# An antibody Fv on the helical face of a hemerythrin-like protein

The binder covers a largely helical surface on a bacterial hemerythrin-like domain-containing protein. The surface combines histidines and hydrophobic side chains with a polar stretch of glutamines and charged residues. All structures and outcomes here come from computation, so each change in binding is a prediction and not a measurement.

Target sequence: MKFTIPLPLQHEHEALHEELRLATQAEGEVGEAAKTLAQLMHPHFVKEDQFALPPLGLLAALARGEWSAEMAEVLTLTDQLEAELPQMLAEHKAIVAALNTLRDAAARTGRSDIVTFAEALTEHARTEEEVMYPAAVLVGQVVRQRLSPRAPTAE

Starting Fv sequence: VH: QVQLQESGPGLVKPSETLSLTCSVSGGSDKYYSNTWIRQPPGKGLEWVGYITWDWLENYNPSLKSRITISVAPSKNHFSLELTSMTAADTAVYYCARFPEYPPKPKFYWGQGTLVTVSS VL: DIVMTQSPVSLPVTPGEPASISCNSSQSLLDSDGYNDLDWYLQKPGQSPKLMIYLASKRGFGVPDRFSGSGSGTDFTLKISRVEAEDVGVYYCMQRVQPPWTFGPGTRVDIK

Backbone model:
């Protein structure tokens, strides 16, 4: 079974990704700060695309009480997220520090568009920590409970 | 199934710009680095640089000011431009796609193309 | 830059015997996820390099199980349990933990 990130979140990630790419093209200290940020963001985005966020694709179906045996395949992803979560939170700290540098450089040079981007990405990282990662972990817990021999199956 | 092939001139005059294209048949470049590597005749391998599927660029610092690597929007071609060529740049040039994450056992290399800088 | 070294420079082998190649790095190749980002390549005469080992210990696609990689941090080893004539060529280690990606100088494996 293939698990995909919910469309609203995919669109937000794509927009932030494009804004980061454009920021790296800026001249001077803003461009350099954006490139430093991009080096940190790239491997982090790859992990989010591969295992951290795709489990969220099951949220709507699970909330409606829907179930299929193929959903059990999500546990590979959610187990990996749980194992890597401390490292991913550490990556967020490094990313936020780089975002502060970018925001400050953008403010000094009058790039209010890049200030807005840096603030949006900082808030997005916080939303991942407080909402998205916990929700993905909970998806795995719900699916594992449905697979338990003592858990009733829908008849 | 995925195949890479270099194309471009085999002979470049000193001070001119080398332009190479890597044609890719099949596959997506998502989670791969579109990479150039070179090997002077009889010598070891040297990484030139890469561009990722999401446009992250990393270049060898020894060549950085002379390198431009780009990937076509269709993702079926990527290119190398290397300016101000000298005899030291004579090498077999390889294009490659190296997996990033998750690690995969398939790495893709082109056949290599010899580029000679005439003196 | 991470400097990669290899030993020996040249390794004459007898078919059927084991072979071992060392690779050392000037810095740890352990990435933030706990992987050692070290590859081993074999380049046969006139050919492109072929991946033999990735992540220090995992065999590339179609690579025979007589090839194994080991090591962590800065010290890595490629082993061939029983050398065959087709194993002749130059072996390179390469780090991909950080740009610039760097190769070892190569170890030439030849039949005695």
């Amino acid at each position: 079974m293939k698990f995909t990130i919910p469309l609203p979140l995919q669109h937000e990630h794509e927009a932030l990704h494009e804004e980061l790419r454009l920021a790296t093209q800026a001249e001077g200290e803003v461009g350099e700060a954006a490139k430093t940020l991009a080096q940190l963001m790239h491997p982090h985005f790859v992990k989010e695309d591969q295992f951290a966020l795709p489990p969220l694709g099951l949220l709507a179906a699970l909330a409606r009480g829907e179930w299929s045996a193929e959903m059990a395949e999500v546990l590979t992803l959610t187990d990996q997220l749980e194992a890597e979560l401390p490292q991913m939170l550490a990556e967020h700290k490094a990313i936020v520090a780089a975002l502060n540098t970018l925001r400050d450089a953008a403010a000094r040079t009058g790039r209010s568009d890049i200030v807005t981007f840096a603030e949006a990405l900082t808030e997005h990282a916080r939303t991942e920590e407080e909402v998205m990662y916990p929700a993905a972990v909970l998806v795995g817990q719900v699916v594992r409970q449905r697979l338990s021999p003592r858990a009733p199956t829908a008849e | 199934q995925v195949q890479l092939q270099e194309s471009g001139p085999g002979l470049v005059k000193p001070s001119e710009t080398l332009s190479l294209t890597c044609s890719v048949s099949g596959g997506s470049d998502k989670y791969y680095s579109n990479t150039w590597i070179r090997q002077p005749p009889g010598k070891g391998l040297e990484w030139v640089g890469y561009i990722t599927w999401d446009w992250l660029e990393n270049y060898n610092p020894s060549l950085k000011s002379r390198i431009t690597i780009s990937v076509a929007p269709s993702k079926n071609h990527f290119s190398l431009e290397l300016t101000s060529m000298t005899a030291a740049d004579t090498a077999v040039y390889y294009c490659a796609r190296f997996p990033e994450y998750p690690p995969k056992p398939k790495f893709y290399w082109g056949q290599g193309t010899l580029v000679t800088v005439s003196s | 830059d991470i400097v990669m070294t290899q030993s020996p420079v040249s390794l004459p082998v007898t078919p059927g015997e084991p072979a071992s190649i060392s690779c050392n790095s000037s810095q740890s190749l352990l990435d933030s996820d706990g992987y050692n980002d070290l590859d081993w390549y074999l380049q046969k005469p006139g050919q492109s390099p072929k991946l033999m080992i990735y992540l220090a210990s995992k065999r590339g696609f179609g690579v025979p199980d007589r090839f194994s990689g080991s090591g962590s941090g800065t010290d890595f080893t490629l082993k061939i349990s029983r050398v065959e004539a087709e194993d002749v060529g130059v072996y390179y280690c390469m780090q991909r933990v950080q740009p610039p990606w760097t190769f070892g100088p190569g170890t030439r494996v030849d039949i005695k």

Numbering is sequential along each chain. Binder residues carry the prefix VH or VL, and residues without a prefix belong to the target. Each variant is built from and compared with the parent, the best design up to that point.

In the starting model, CDR-H2 lies over H17, R21, A38, Q39 and H42. VH Y31 of CDR-H1 rests on V46, D49 and Q50, CDR-H3 reaches from H42 to F51 and Q80, and CDR-L1 faces K47, E84 and Q87.

## CDR-H3 and CDR-L1 near F51 and K47

The combination of VH E57L, VH Y101W and VL D33N is expected to reduce affinity. In the parent, VH Y101 packs against V46, Q50 and F51 and hydrogen-bonds to Q80, VL D33 forms a salt bridge with K47, and VH E57 only grazes Q39. Tryptophan is bulkier and lacks the tyrosine hydroxyl, and asparagine gives up the charge. The variant cannot be placed reliably on the target, however, so its contacts are unknown.

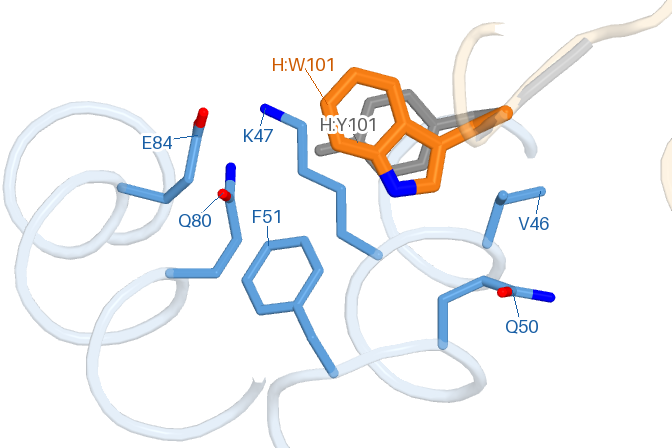
VH Y101W near V46, K47, Q50, F51, Q80 and E84, with the old side chain in gray, the new one in orange and target residues in blue. Each close-up shows one of several predicted models, with close polar atoms joined by dashes; the discussion ignores those that don't recur across predictions.

At the same positions, VH E57Q, VH Y101K and VL D33S are favored by the calculation. VL D33 paired with K47 but also sat near the like charge of E84. The neutral VL S33 hydrogen-bonds to both, and its neighbor VL S32 gains a hydrogen bond to E91. VH Q57 stays marginal, while VH K101 only brushes V46 and Q50. The light-chain bonds may outweigh the lost aromatic packing, though no replacement is isolated. All three pass into the new parent.

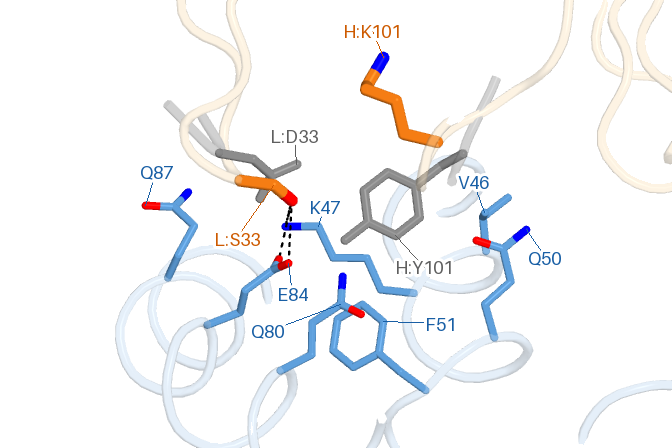
VH Y101K and VL D33S with V46, K47, Q50, F51, Q80, E84 and Q87.

## The loops facing H42, Q39 and K47

VH T52N, VH P103K and VL Y35N together are predicted to be severely damaging. Of the original residues, only VH T52 has a steady contact, against H42. The other two could matter through loop shape, but no dependable pose emerges to tell the effects apart.

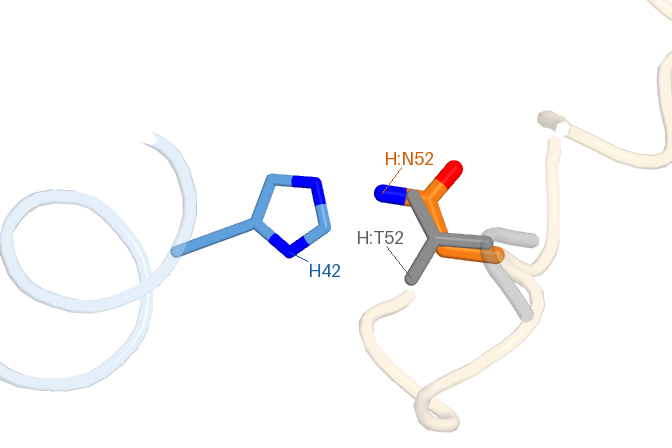
VH T52N beside H42.

A large reduction in affinity is expected from VH E100Y, VH P102G and VL S32N. The parent's VH E100 lies against H42 and hydrogen-bonds to it, VH P102 skims Q50 and Q80, and VL S32 bonds to K47 and E91. Tyrosine removes a carboxylate suited to histidine, and glycine may loosen CDR-H3. Both explanations are tentative, since the binding mode is unresolved.

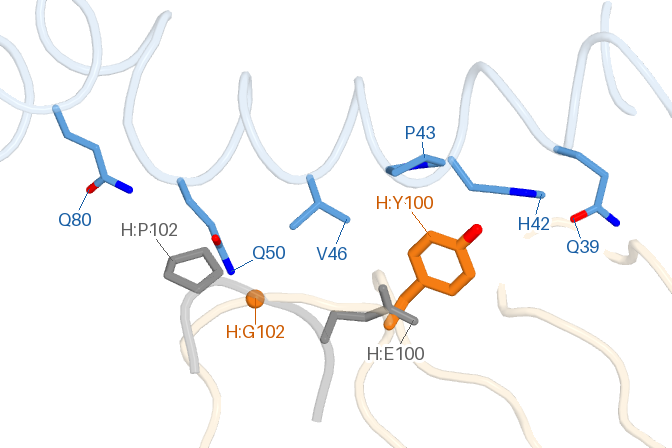
VH E100Y and VH P102G with Q39, H42, P43, V46, Q50 and Q80.

The variant with VH N58D, VL S32Q and VL S33P is strongly disfavored by the calculation. It alters the hydrogen-bond partner of Q39 and both serines serving K47, E84 and E91. Proline has neither a hydroxyl nor a backbone NH to donate, which could matter here, but the new contacts cannot be established. The parent is unchanged.

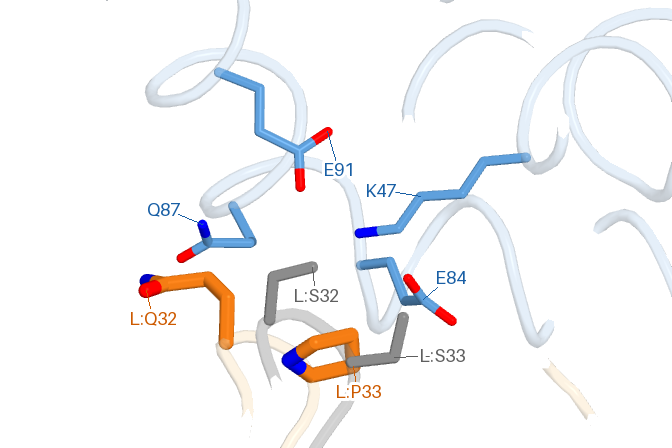
VL S32Q and VL S33P near K47, E84, Q87 and E91, with the variant laid onto the parent's pose.

## CDR-H2 near H17 and CDR-H3 near F51

VH D54G, VH K101Y and VL W101Q are expected to enhance affinity. VH G54 gives up the aspartate's hydrogen bonds to H17 and H42, but the adjacent VH W53 now packs against H17, L20 and M41. Glycine may give the loop the room or flexibility to seat this large ring. The restored VH Y101 packs against K47, F51 and E84 and hydrogen-bonds to E84. VL position 101, in CDR-L3, has no steady contact before or after. The gain belongs to the set, which is carried forward whole.

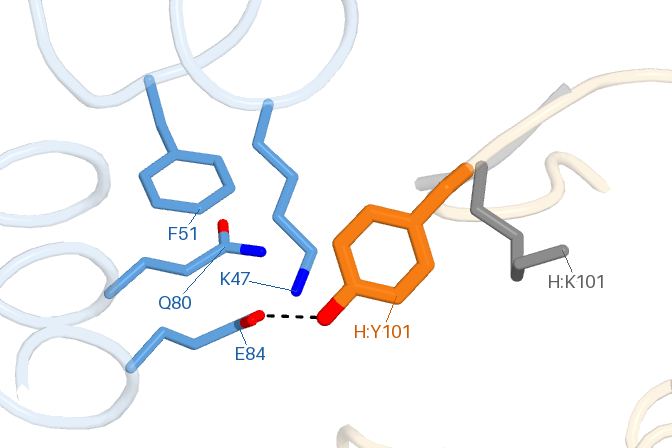
VH K101Y with K47, F51, Q80 and E84.

On this parent, VH T52N, VH Y101K and VL K58N are predicted to be highly damaging. They remove the threonine against H42 and the ring against F51, whereas VL K58 has no lasting contact to lose. No trustworthy pose results. Lysine at VH 101 belonged to an earlier favored variant, so it cannot simply be blamed.

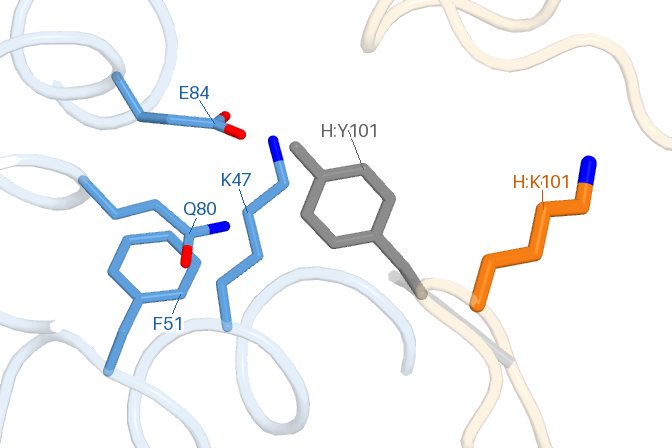
VH Y101K with K47, F51, Q80 and E84.

## CDR-L1 near E84 and CDR-H2 over the histidines

VH T52Q, VL S32G and VL S33E are predicted to be tolerated, with about the same affinity as the parent. VH Q52 still packs against H42, and VL G32 keeps only a faint touch on Q87. VL E33 forms a salt bridge with K47 but approaches the like charges of E84 and E91, effects that may cancel. Meanwhile, VH W53 trades L20 and M41 for V46, and VH W55 loses a hydrogen bond to H17. The replacements are not kept.

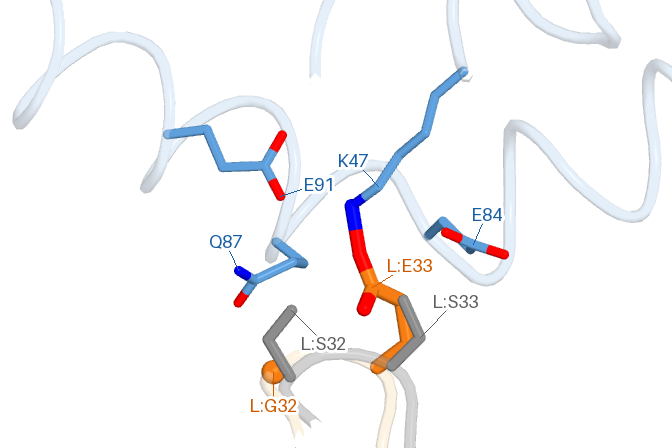
VL S33E and VL S32G with K47, E84, Q87 and E91.

On its own, VH W55D is expected to reduce affinity sharply. The parent's tryptophan spreads across H17, L20, R21, T24 and A38 and hydrogen-bonds to H17. With aspartate, the Fv has no well-defined placement. A small charged group presumably cannot replace that broad cover, even with R21 nearby as a possible partner.

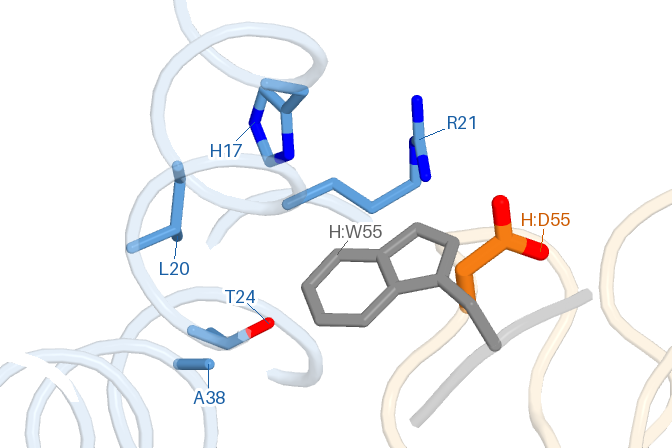
VH W55D with H17, L20, R21, T24 and A38.

The single replacement VH T52N is heavily disfavored by the calculation. Asparagine exchanges packing against H42 for a hydrogen bond to it, while VH W55 loses its bond to H17 and its packing against H17 and T24. The new bond apparently comes at the cost of the tryptophan's seating. Size alone is an unlikely cause, because the larger glutamine appeared in a tolerated variant. This replacement may also account for much of the loss in the two earlier variants containing it.

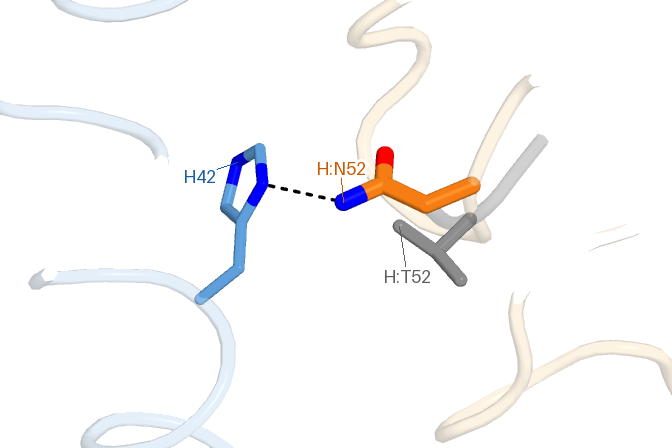
VH T52N beside H42.

## CDR-H1 near V46 and the serines of CDR-L1

Combining VH Y31L, VH W53D and VL S32R is predicted to be very damaging. In the parent, VH Y31 covers V46, D49 and Q50, and VH W53 lies against H17, L20, M41, H42 and F45. Aspartate is a poor chemical match for that partly hydrophobic patch, and arginine is far larger than the serine beside Q87. The modelled pose is too uncertain to apportion the loss.

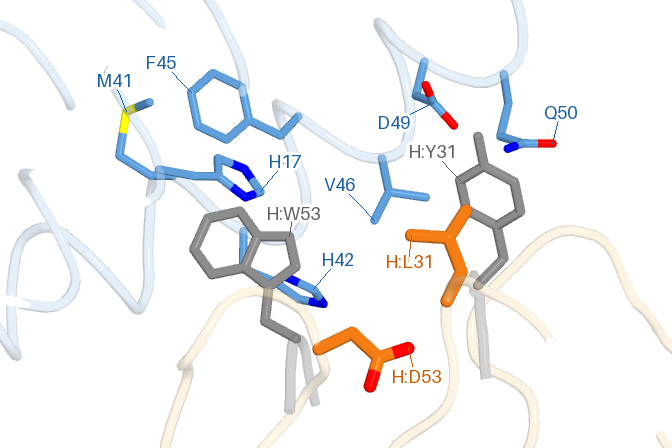
VH W53D and VH Y31L with H17, M41, H42, F45, V46, D49 and Q50.

Affinity is expected to fall steeply with VH Y31R, VL S32G and VL S33M. Arginine might pair with D49, but it replaces the ring over V46, and methionine cannot reproduce the serine's bonds to K47 and E84. No reliable complex is obtained. Because VL S32G appeared in a tolerated variant, the other two are the likelier causes.

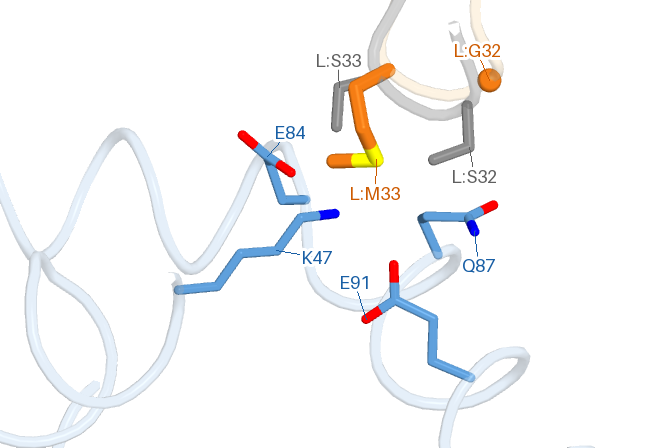
VL S33M and VL S32G near K47, E84, Q87 and E91, with the variant laid onto the parent's pose.

The calculation strongly disfavors VH T52I, VH E100I and VL S33W. The isoleucines strip polar groups from around H42, including its hydrogen-bond partner VH E100, and tryptophan puts a large ring where serine links K47 and E84. Added hydrophobic bulk may suit neither site, although the variant's contacts remain undetermined.

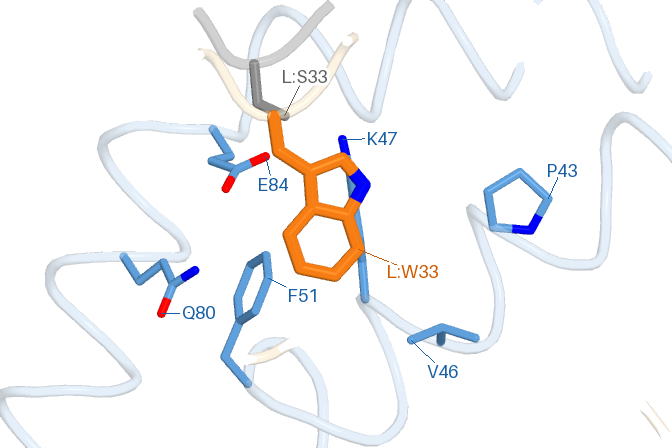
VL S33W near P43, V46, K47, F51, Q80 and E84, with the variant laid onto the parent's pose.

VH N58F, VL S32T and VL S33R are expected to reduce affinity greatly. Phenylalanine cannot keep the asparagine's hydrogen bond to Q39. Arginine could attract E84 but would also bring positive charge toward K47. Without a credible pose, these remain chemical inferences.

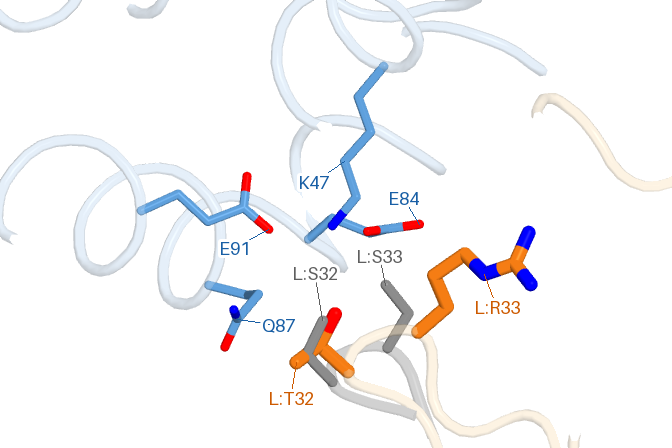
VL S32T and VL S33R near K47, E84, Q87 and E91, with the variant laid onto the parent's pose.

## CDR-H3 beside Q50 and F51

For VH T52S, VH Y101Q and VL S33T, the prediction is a large loss of affinity. VH S52 retains packing against H42. VH Q101 touches V46 and K47 but loses the tyrosine's contacts with F51 and E84, and VL T33 makes no steady contact. Both links to E84 thus disappear, which may explain the result despite the conservative look of the serine and threonine exchanges.

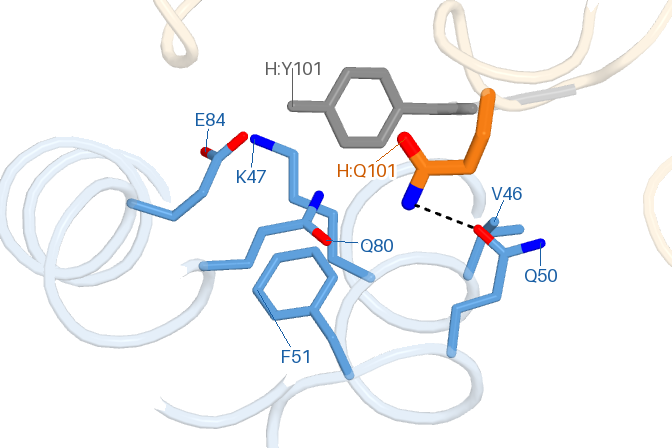
VH Y101Q with V46, K47, Q50, F51, Q80 and E84.

VH P103K alone is predicted to be advantageous and is carried forward. Neither proline nor lysine holds a steady contact with the target. Nearby, VH Y101 leaves K47 and E84 and now packs against Q50 and F51, with a hydrogen bond to Q80. These contacts do not clearly explain the gain, and a change in loop conformation is one possibility. The earlier variant containing VH P103K also carried VH T52N, which may have masked a benefit.

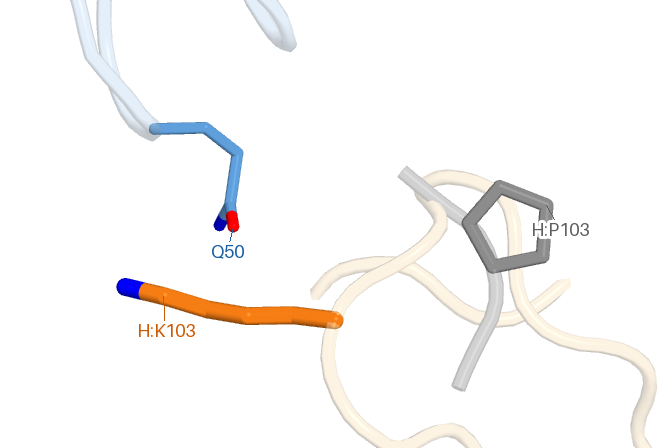
VH P103K near Q50, with the previous binder laid onto the new pose.

## The complete interface

The best design overall carries VH D54G, VH E57Q, VH P103K, VL D33S and VL W101Q, with VH Y101 back to its original identity. Its interface is modelled with confidence, and it is expected to bind far more strongly than the starting Fv.

Final Fv sequence: VH: QVQLQESGPGLVKPSETLSLTCSVSGGSDKYYSNTWIRQPPGKGLEWVGYITWGWLQNYNPSLKSRITISVAPSKNHFSLELTSMTAADTAVYYCARFPEYPKKPKFYWGQGTLVTVSS VL: DIVMTQSPVSLPVTPGEPASISCNSSQSLLDSSGYNDLDWYLQKPGQSPKLMIYLASKRGFGVPDRFSGSGSGTDFTLKISRVEAEDVGVYYCMQRVQPPQTFGPGTRVDIK

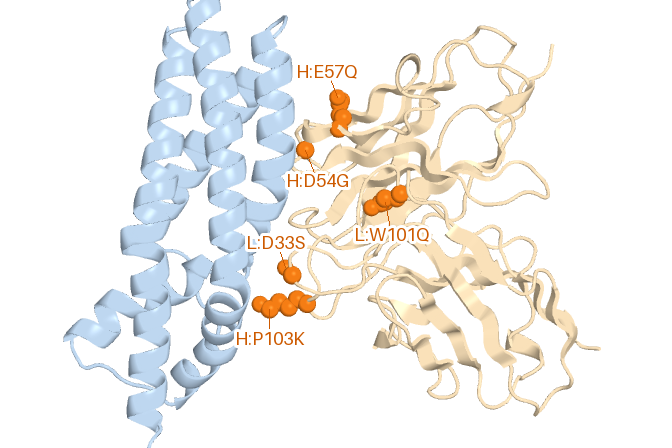
The whole final complex, with the target in pale blue, the binder in pale orange and side chains that differ from the start as orange spheres.

The predictions favor large aromatic side chains at VH W53 and VH W55, covering the patch around H17, L20, A38, M41 and F45. The evidence is direct for VH W55 and comes from contacts and a combined variant for VH W53. Around H42, the preferred arrangement has VH T52 and VH L56 packing and VH E100 hydrogen-bonding, while the amide of VH N58 serves Q39. Tyrosines at VH 31 and VH 101 supply rings and polar groups for V46, D49, Q50, F51 and Q80. Against the mixed charges of K47, E84 and E91, the favored design uses small neutral hydroxyls at VL S32 and VL S33. Glycine at VH 54 and lysine at VH 103 make no steady contact and may help through loop shape.

The clearest replacements to avoid, according to the calculation, are VH W55D and VH T52N. With less certainty, since they occur only in combinations, it also disfavors removing VH Y31 or VH W53, losing the polar partners of H42 and Q39, and placing proline or bulky hydrophobic or basic residues at VL 33.